Biochemist: The target is a VRR-NUC domain-containing protein from Bacillota.

Target sequence: MKAPSESAEQIELFRWAGYSRGKYPELELMHHIPNGGKRSEIEAARFKREGVLAGVSDIFLPVARGKYHGLYIEMKAQKGKVSDHQKWWIEEVTKQGYLAEVCYGWEMAKDVIVNYLEVTL

Starting nanobody, numbered sequentially: QVQLVESGGGLVQPRGSLRLSCAASGFTRGIIIMSWYRQAPGKEREMVSTIYLLTGGTNYSDSVKGRFTISRDNAKNTVYLHMNSLKPEDTAVYYCNATSGSYNPWGQGTQVTVSS

Here is the predicted structure of the unmutated complex.
Amino acid sequence: MKAPSESAEQIELFRWAGYSRGKYPELELMHHIPNGGKRSEIEAARFKREGVLAGVSDIFLPVARGKYHGLYIEMKAQKGKVSDHQKWWIEEVTKQGYLAEVCYGWEMAKDVIVNYLEVTL
Amino acid sequence: QVQLVESGGGLVQPRGSLRLSCAASGFTRGIIIMSWYRQAPGKEREMVSTIYLLTGGTNYSDSVKGRFTISRDNAKNTVYLHMNSLKPEDTAVYYCNATSGSYNPWGQGTQVTVSS
């Protein structure tokens, strides 16, 4: 498959993360922030009242490195587009001292994560 | 406006060398990845080399390992591709790409032609 779905890419990333915990124990803290997906109108309304925020990146690694308080990753399929809400989130958390990046595919995301974790304190 | 400008392409004989440059401007936040891609006629664009600017780590496609070197000059916000031992199959348009937050721009490309 030349262009796996965004979900398929994210599943592969977390599979890699599971295998890699021996080398990078900090990956135990990496998690998906479930902002998207198809929902009934009733479910969507409830999630909004519960504080779901448009544009929040798909993946958060709450591990400080260098000047950064943590890493957000917006996962995209190879031809995926970044929404205005996603751009807003990325810009705002950058102002707060986080690294936030759009990654096209799991291998790019893996490389970003590895390079982030390898920044010395 | 974020912008990437490639330069340094040209016509070269086999086993020759070239240095490509990619100058970045207009970025309001740091660039974390810069990459070289290439596209030969009738083929898909393929990754050639990547530099990860947080650590200085580098990556190369198998077809160019040992012949090409990616490097950076952070003072000039510029990345280089040093191409040695050039082969006719290296003939392509070479494109620079960067990652900076939500921005993932491409340059216009620079033609490299290795005569047979």
């Amino acid at each position: 498959m030349k262009a796996p779905s965004e979900s398929a890419e994210q599943i592969e990333l977390f599979r890699w993360a599971g295998y890699s915990r021996g080398k990078y124990p900090e990956l135990e803290l990496m998690h998906h922030i479930p902002n998207g997906g198809k929902r009934s109108e009733i479910e969507a309304a409830r999630f909004k009242r519960e504080g779901v925020l448009a544009g929040v990146s798909d993946i958060f690694l709450p591990v400080a490195r260098g000047k950064y308080h943590g890493l957000y990753i917006e996962m995209k399929a190879q031809k995926g587009k970044v929404s205005d809400h996603q751009k807003w989130w990325i810009e705002e958390v950058t102002k707060q001292g986080y690294l936030a990046e759009v990654c096209y595919g799991w291998e790019m995301a893996k490389d970003v994560i590895v390079n982030y974790l390898e920044v010395t304190l | 406006q974020v912008q990437l400008v490639e330069s340094g392409g040209g016509l070269v004989q086999p086993r020759g060398s070239l240095r490509l440059s990619c100058a970045a401007s207009g970025f309001t936040r740091g660039i974390i990845i810069m990459s070289w891609y290439r596209q030969a006629p009738g083929k898909e664009r393929e990754m050639v080399s990547t530099i990860y600017l947080l650590t200085g780590g580098t990556n190369y496609s198998d077809s160019v390992k040992g012949r090409f070197t990616i490097s950076r000059d952070n003072a000039k916000n510029t990345v280089y591709l040093h191409m040695n031992s050039l082969k006719p199959e290296d003939t392509a348009v070479y494109y620079c790409n960067a990652t900076s937050g939500s921005y993932n721009p491409w340059g216009q490309g620079t033609q490299v032609t290795v005569s047979s």

Structural biologist: Every structure and binding effect we discuss is computed, not measured.

Biochemist: What does S102Y do, in the nanobody's CDR3?

Structural biologist: It is predicted to improve binding. The serine rests against only the target's Lys87. Tyrosine keeps that contact, reaches Ile90 and Glu91 on the same helix, and hydrogen-bonds to Glu91. The ring probably suits the nonpolar parts of those side chains, while the hydroxyl meets the carboxylate. This becomes the best design so far.

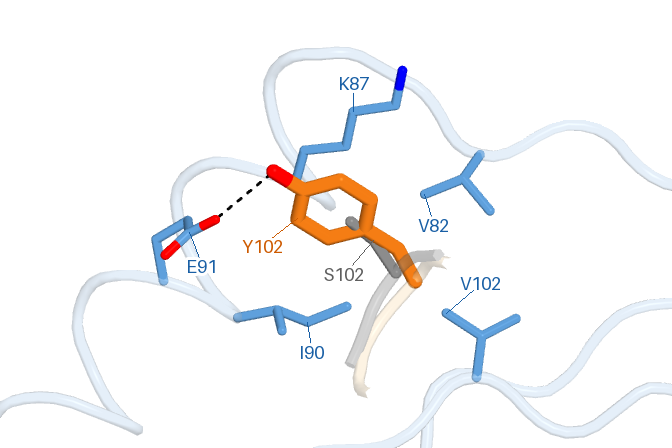
S102Y beside target Lys87, Ile90 and Glu91, with the old side chain gray, the new one orange and target residues blue. Dashes in these pictures mark polar contacts in a single prediction; the text goes by what most predictions agree on, which may be fewer bonds.

Biochemist: Building on that, what about T55N in CDR2 with T99G in CDR3?

Structural biologist: The pair is predicted to impair binding severely. Asn55 trades threonine's hydrogen bond to target Asn115 for one to Glu118, and stops packing against Glu118 and Val119. Gly99 has no side chain to lie against target Met108. Either loss could matter, and neither substitution is kept.

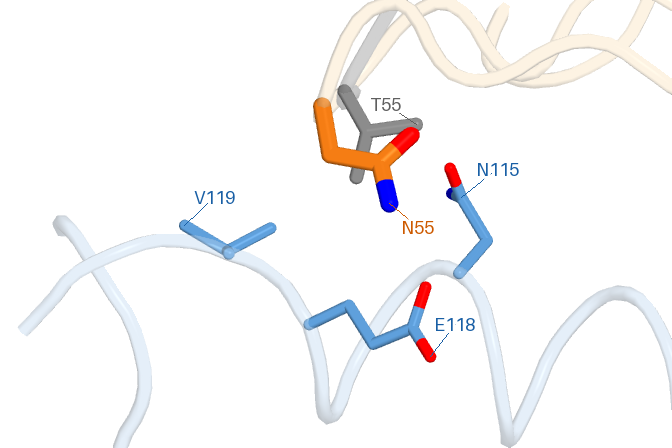
T55N with target Asn115, Glu118 and Val119.

Biochemist: And Y52K in CDR2, together with Y102H and N104K in CDR3?

Structural biologist: Predicted binding is far weaker, and no reliable complex emerges. Previously, the nanobody's Tyr52 hydrogen-bonds to target Asp111, its Tyr102 covers the helix around Ile90, and its Asn104 leans on target Tyr104. With all three replaced and no trustworthy new contacts, I cannot apportion the damage.

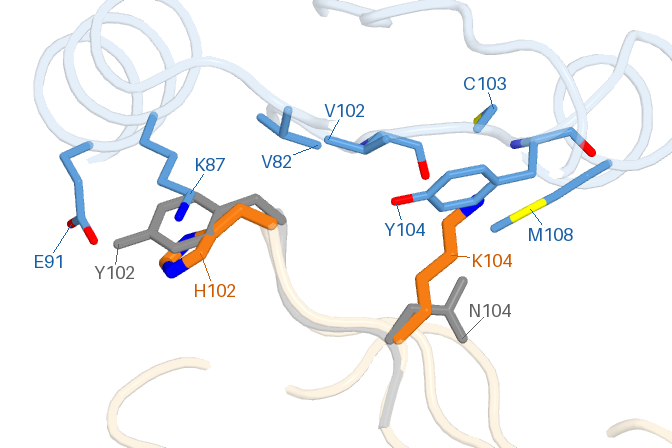
Y102H and N104K laid onto the earlier pose, near target Lys87, Glu91 and Tyr104.

Biochemist: How does R29P in CDR1 fare alongside G101S?

Structural biologist: They are expected to impair binding greatly. Arg29 forms a salt bridge with target Glu91 and a hydrogen bond with Thr94, whereas proline only grazes Tyr68. Ser101 preserves glycine's backbone hydrogen bonds to target Glu101 and Val102, but the nanobody's Asn104 leaves target Tyr104. Both substitutions restrict the backbone, which may disturb the loops.

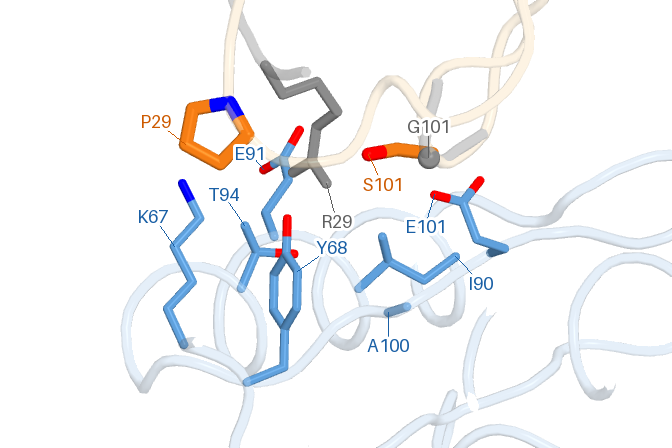
G101S and R29P with target Tyr68, Glu91, Thr94 and Glu101.

Biochemist: Suppose we combine I33V in CDR1 with G101A and Y102K.

Structural biologist: That brings a large predicted loss of binding, with no dependable pose. Ile33 only brushes target Met108 and Val112 beforehand, so I suspect the CDR3 substitutions more. Alanine adds a methyl where the backbone pairs with a target strand, and lysine removes the ring beside target Lys87. That remains a guess.

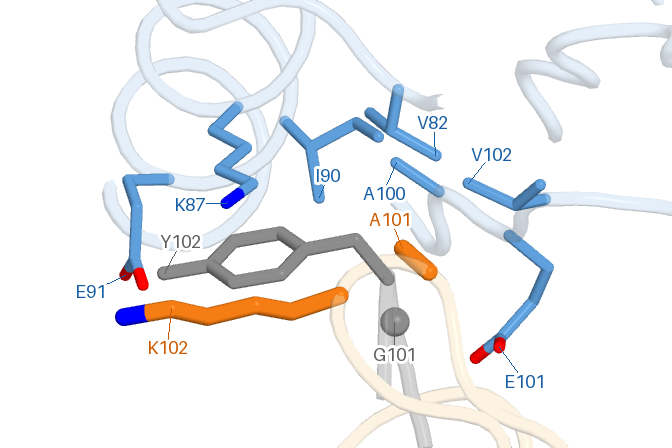
Y102K and G101A placed on the earlier pose, near target Lys87, Glu91, Glu101 and Val102.

Biochemist: What about I33L alone?

Structural biologist: It is predicted to impair binding. Isoleucine skims target Met108 and Val112, and leucine skims just Val112. Leucine appears to gain nothing in these surroundings, though such faint contacts hardly explain the result. Ile33 stays.

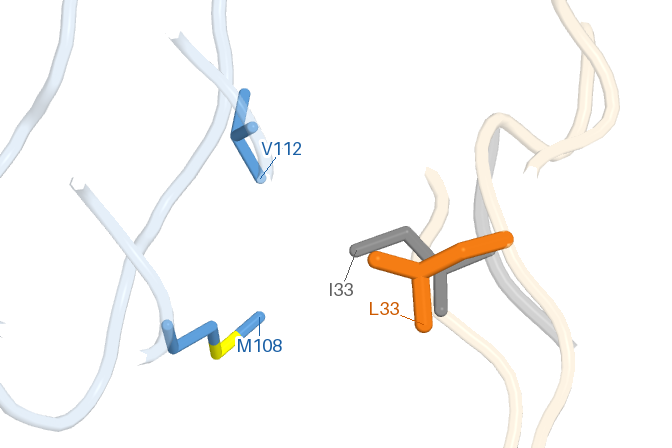
I33L near target Met108 and Val112.

Biochemist: Take T55Y, G101Y and Y102E together.

Structural biologist: Modelled binding falls sharply, and the nanobody cannot be placed with confidence. Bulky rings replace the threonine at target Asn115 and the glycine at the target strand, while Glu102 could bring a negative charge near target Glu91. Crowding and repulsion are both plausible, but unconfirmed.

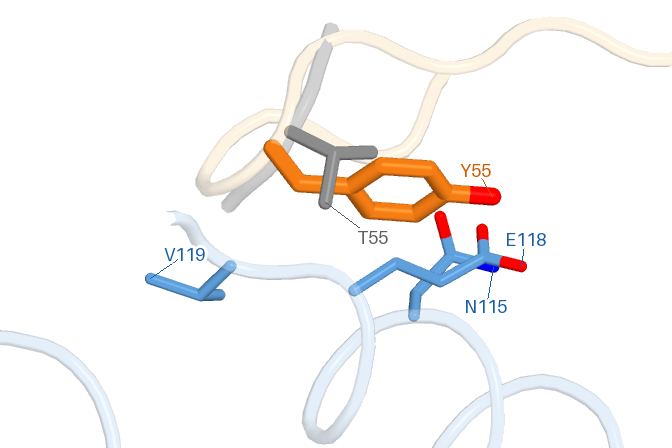
T55Y overlaid on the earlier pose, by target Asn115, Glu118 and Val119.

Biochemist: And S100Y with Y102Q, both in CDR3?

Structural biologist: These are predicted to impair binding heavily, leaving the pose uncertain. Ser100 has only glancing contact with target Glu101, but that need not mean a ring fits there. Glutamine at 102 can form hydrogen bonds, yet lacks tyrosine's broad face for packing against target Ile90.

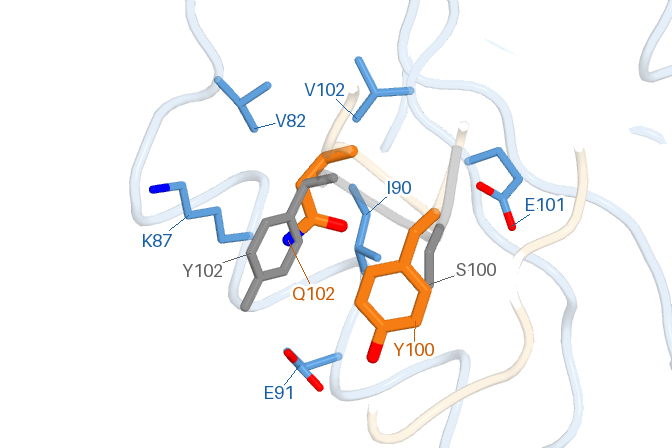
Y102Q and S100Y set on the earlier pose, with target Lys87, Ile90, Glu91 and Glu101.

Biochemist: What happens with L54G in CDR2?

Structural biologist: The prediction is much poorer binding. Leu54 nestles against target Tyr116 and Val119, while glycine scarcely reaches Asn115. The nanobody's Ile33 gains packing on target Val112, without compensating. Since this is a lone substitution, it is good evidence that this hydrophobic patch needs covering.

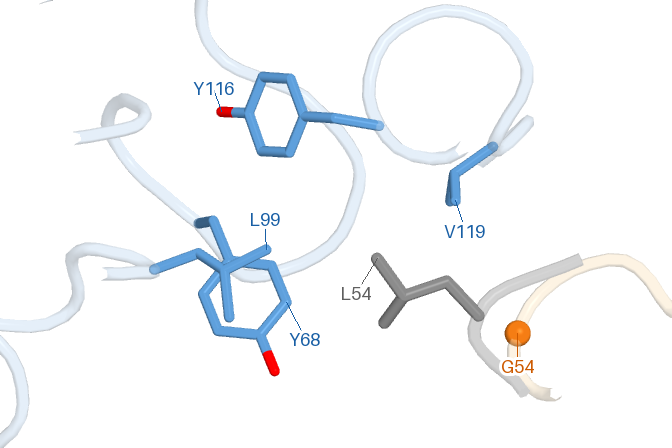
L54G with target Tyr68, Leu99, Tyr116 and Val119.

Biochemist: How about Y52F plus Y102S?

Structural biologist: Together they are predicted to impair binding substantially. Phe52 packs against target Asp111, Val112 and Asn115 but cannot hydrogen-bond to Asp111. Ser102 retreats to target Lys87 alone, undoing the earlier gain. The nanobody's Ile32 and Thr55 also slip off target Val112 and Glu118, respectively. The missing hydroxyl at 52 cannot be judged separately.

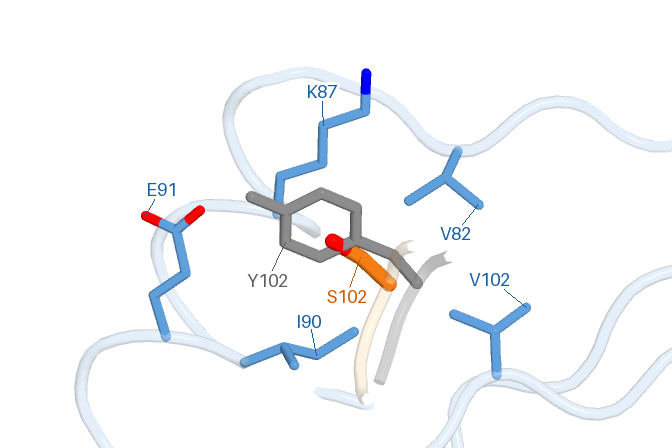
Y102S beside target Lys87, Ile90 and Glu91.

Biochemist: And Y102S with R29F and I32L in CDR1?

Structural biologist: Expected binding drops steeply. Phe29 lies against target Glu91 and Thr94 without arginine's polar bonds. Leu32 keeps target Glu101 and Val112 but loses Leu99. Ser102 touches target Lys87 and Ile90 but no longer bonds to Glu91, so that acid loses its partners from both loops. We keep the design carrying only S102Y.

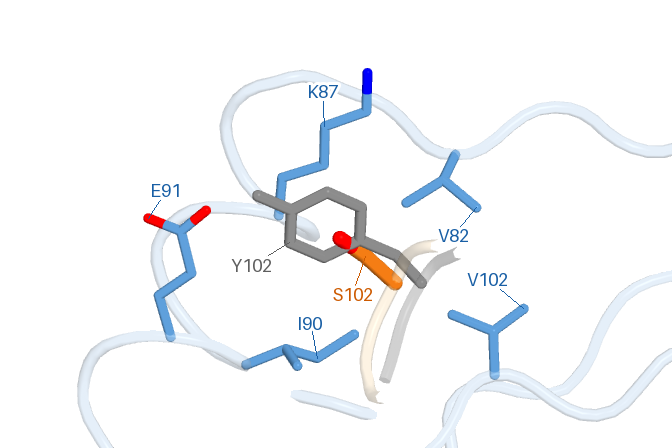
Y102S with target Val82, Lys87, Ile90 and Glu91.

Biochemist: What do R29M and, in CDR2, G57Y do?

Structural biologist: They are predicted to improve binding. Met29 gives up the salt bridge to target Glu91 and the hydrogen bond to Thr94, and instead packs against Ile90 and Thr94. Gly57 has no lasting contact, whereas tyrosine reaches target Glu118, resting on it and forming a hydrogen bond. I cannot divide the credit, but the salt bridge is evidently dispensable here. Both join the best design so far.

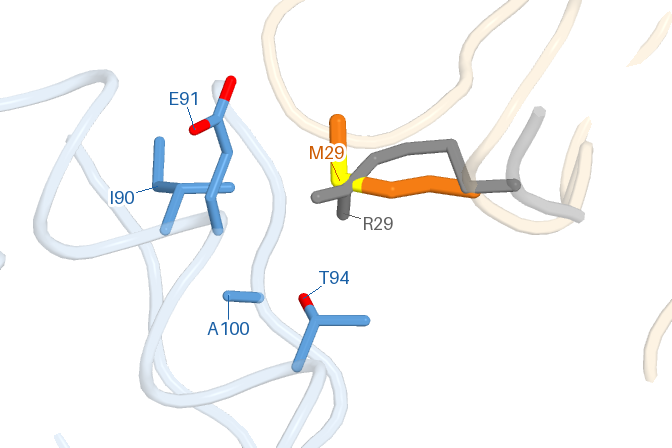
R29M with target Ile90, Glu91 and Thr94.

Biochemist: From there, what does I32K do?

Structural biologist: It is predicted to impair binding strongly. Ile32 sits against target Leu99, Glu101 and Val112. Lysine loses Val112 and forms no salt bridge with Glu101, while the nanobody's Tyr57 loses its hydrogen bond to target Glu118. A charge probably suits this largely hydrophobic spot poorly, despite the nearby acid.

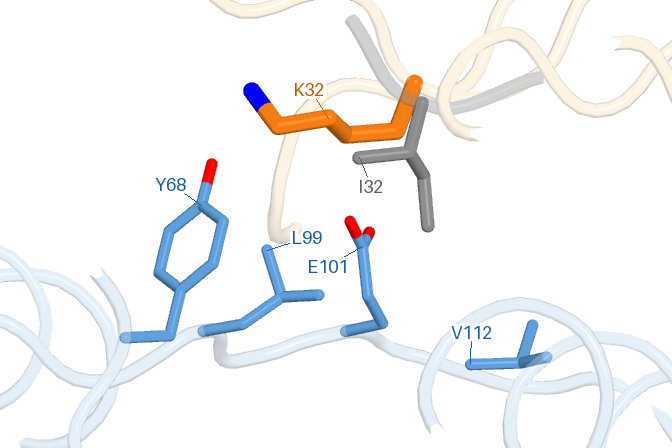
I32K among target Tyr68, Leu99, Glu101 and Val112.

Biochemist: Consider I33L, Y52G and T99S together.

Structural biologist: This combination is predicted to improve binding, and it becomes the best design so far. Leu33 now packs against target Asp111 and Val112, where isoleucine makes only slight contact. Gly52 surrenders tyrosine's packing and its hydrogen bond to Asp111. Ser99 exchanges packing on target Met108 for a hydrogen bond to Glu101.

The neighbors adjust too. The backbones of nanobody Ile32 and Leu54 gain hydrogen bonds to target Asn115, and nanobody Thr50 meets Asp111. Meanwhile Met29, Ile32 and Thr55 lose packing on target Thr94, Val112 and Asn115, respectively. Removing the ring at 52 may let the loops settle differently against the helix. That could explain why I33L, unfavorable alone, is accommodated here.

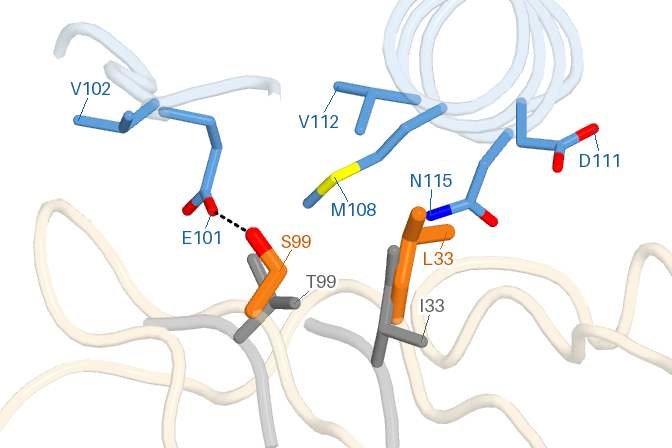
T99S and I33L with target Glu101, Met108, Asp111 and Val112.

Biochemist: On that background, what about T50H in CDR2?

Structural biologist: Binding is predicted to weaken. Histidine packs against target Asp111 as threonine does, but the nanobody's Leu33 shifts from Asp111 to Met108. The larger ring may displace its neighbor without adding anything useful, so Thr50 stays.

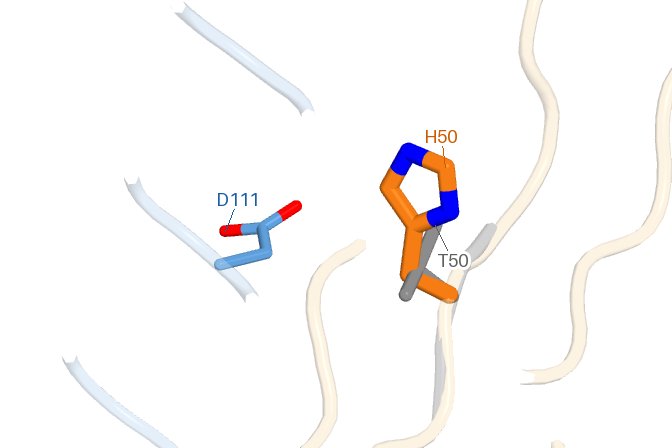
T50H next to target Asp111.

Biochemist: And L33F with N104S?

Structural biologist: The models point to greatly impaired binding and give no credible pose. Phenylalanine may be too large for leucine's place against target Asp111 and Val112, and serine may be too short to reach target Tyr104. Neither idea can be checked separately.

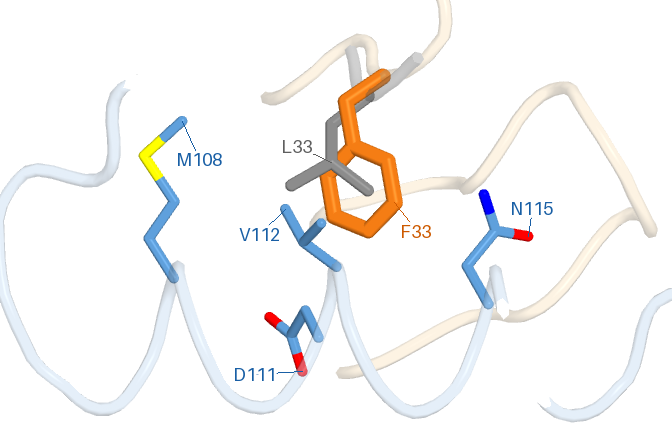
L33F superimposed on the earlier pose, near target Met108, Asp111, Val112 and Asn115.

Biochemist: What comes of Y57H with G101F?

Structural biologist: They are predicted to impair binding drastically, with the arrangement unresolved. In the best design so far, Tyr57 has shifted to hydrogen-bond with target Lys110 and Asp111 and to pack against Asp111, Val114 and Asn115. Histidine may not span that site, and Phe101 may obstruct the backbone pairing with target Val102.

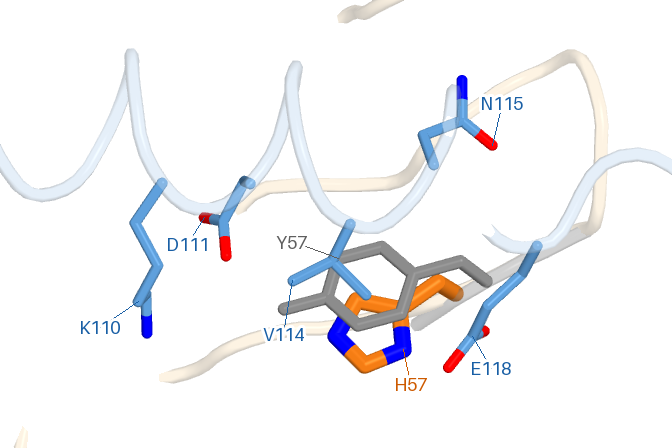
Y57H laid over the earlier pose, with target Lys110, Asp111, Val114 and Asn115.

Biochemist: How do L54F, S100T and Y102F fare?

Structural biologist: Computed binding is far worse. Phe54 retains leucine's contacts and adds target Leu99, and nanobody Ile32 regains Val112. However, nanobody Thr55 loses its hydrogen bonds to target Asn115, and Tyr57 stops packing there. Thr100, like serine, hardly meets the target. Phe102 keeps the packing but cannot hydrogen-bond to target Glu91. The extra hydrophobic contact seemingly does not repay the lost polar bonds.

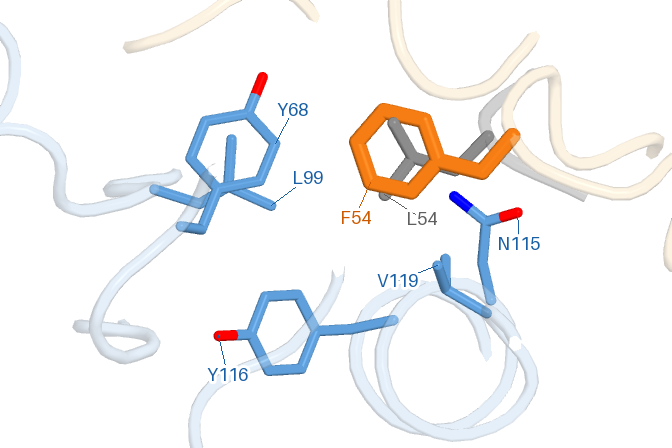
L54F with target Tyr68, Leu99, Asn115, Tyr116 and Val119.

Biochemist: What about G56L in CDR2?

Structural biologist: It is predicted to impair binding. Glycine just brushes target Asn115, leucine finds no stable contact, and the backbone of nanobody Leu54 loses its hydrogen bond to Asn115. Glycine probably permits a turn that leucine strains.

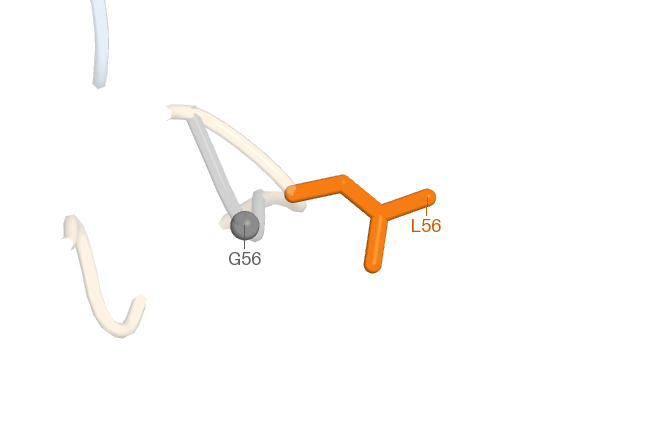
G56L, with no target residue close enough to be drawn.

Biochemist: Which design is best overall?

Structural biologist: The one carrying R29M, I33L, Y52G, G57Y, T99S and S102Y. It is predicted to bind far better than the start, with a confidently modelled interface.

Its sequence is: QVQLVESGGGLVQPRGSLRLSCAASGFTMGIILMSWYRQAPGKEREMVSTIGLLTGYTNYSDSVKGRFTISRDNAKNTVYLHMNSLKPEDTAVYYCNASSGYYNPWGQGTQVTVSS

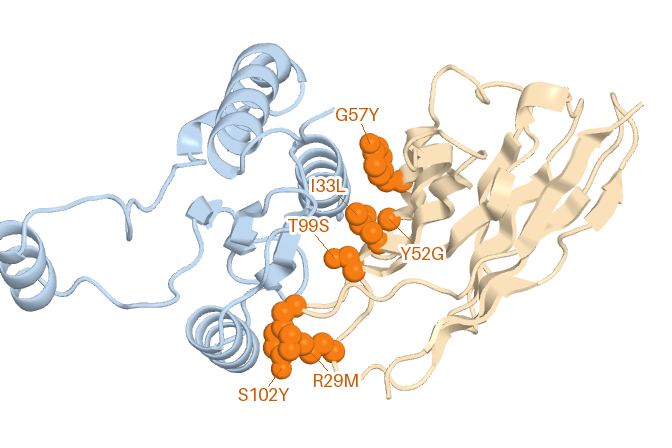
The final complex, with the target pale blue, the nanobody pale orange and side chains that differ from the start as orange spheres.

Biochemist: So what does this target want from a binder?

Structural biologist: The predictions favor tyrosine at nanobody position 102, covering target Lys87 and Ile90 and bonding to Glu91. Beside it, they favor Gly101 pairing with the target strand at Glu101 and Val102. Every design replacing either residue fares much worse, though always with other substitutions present. The nanobody's Ser99 bonds to target Glu101, and its Asn104 rests on target Tyr104.

Hydrophobic patches call for aliphatic side chains: Ile32 on target Leu99, Leu33 on Val112, and Leu54 on Tyr68, Tyr116 and Val119. Along the helix from target Lys110 to Asn115, the models favor hydrogen-bonding partners: the nanobody's Thr55 and the backbones of Ile32 and Leu54 for Asn115, its Tyr57 for Lys110 and Asp111, and its Asn59 for Asp111. Glycine suits position 56, and also 52 when accompanied by Leu33 and Ser99.

The predictions discourage lysine at 32, stripping the side chain from 54, and added bulk at 50 or 56. They also caution against judging a substitution apart from its neighbors, as Leu33 shows.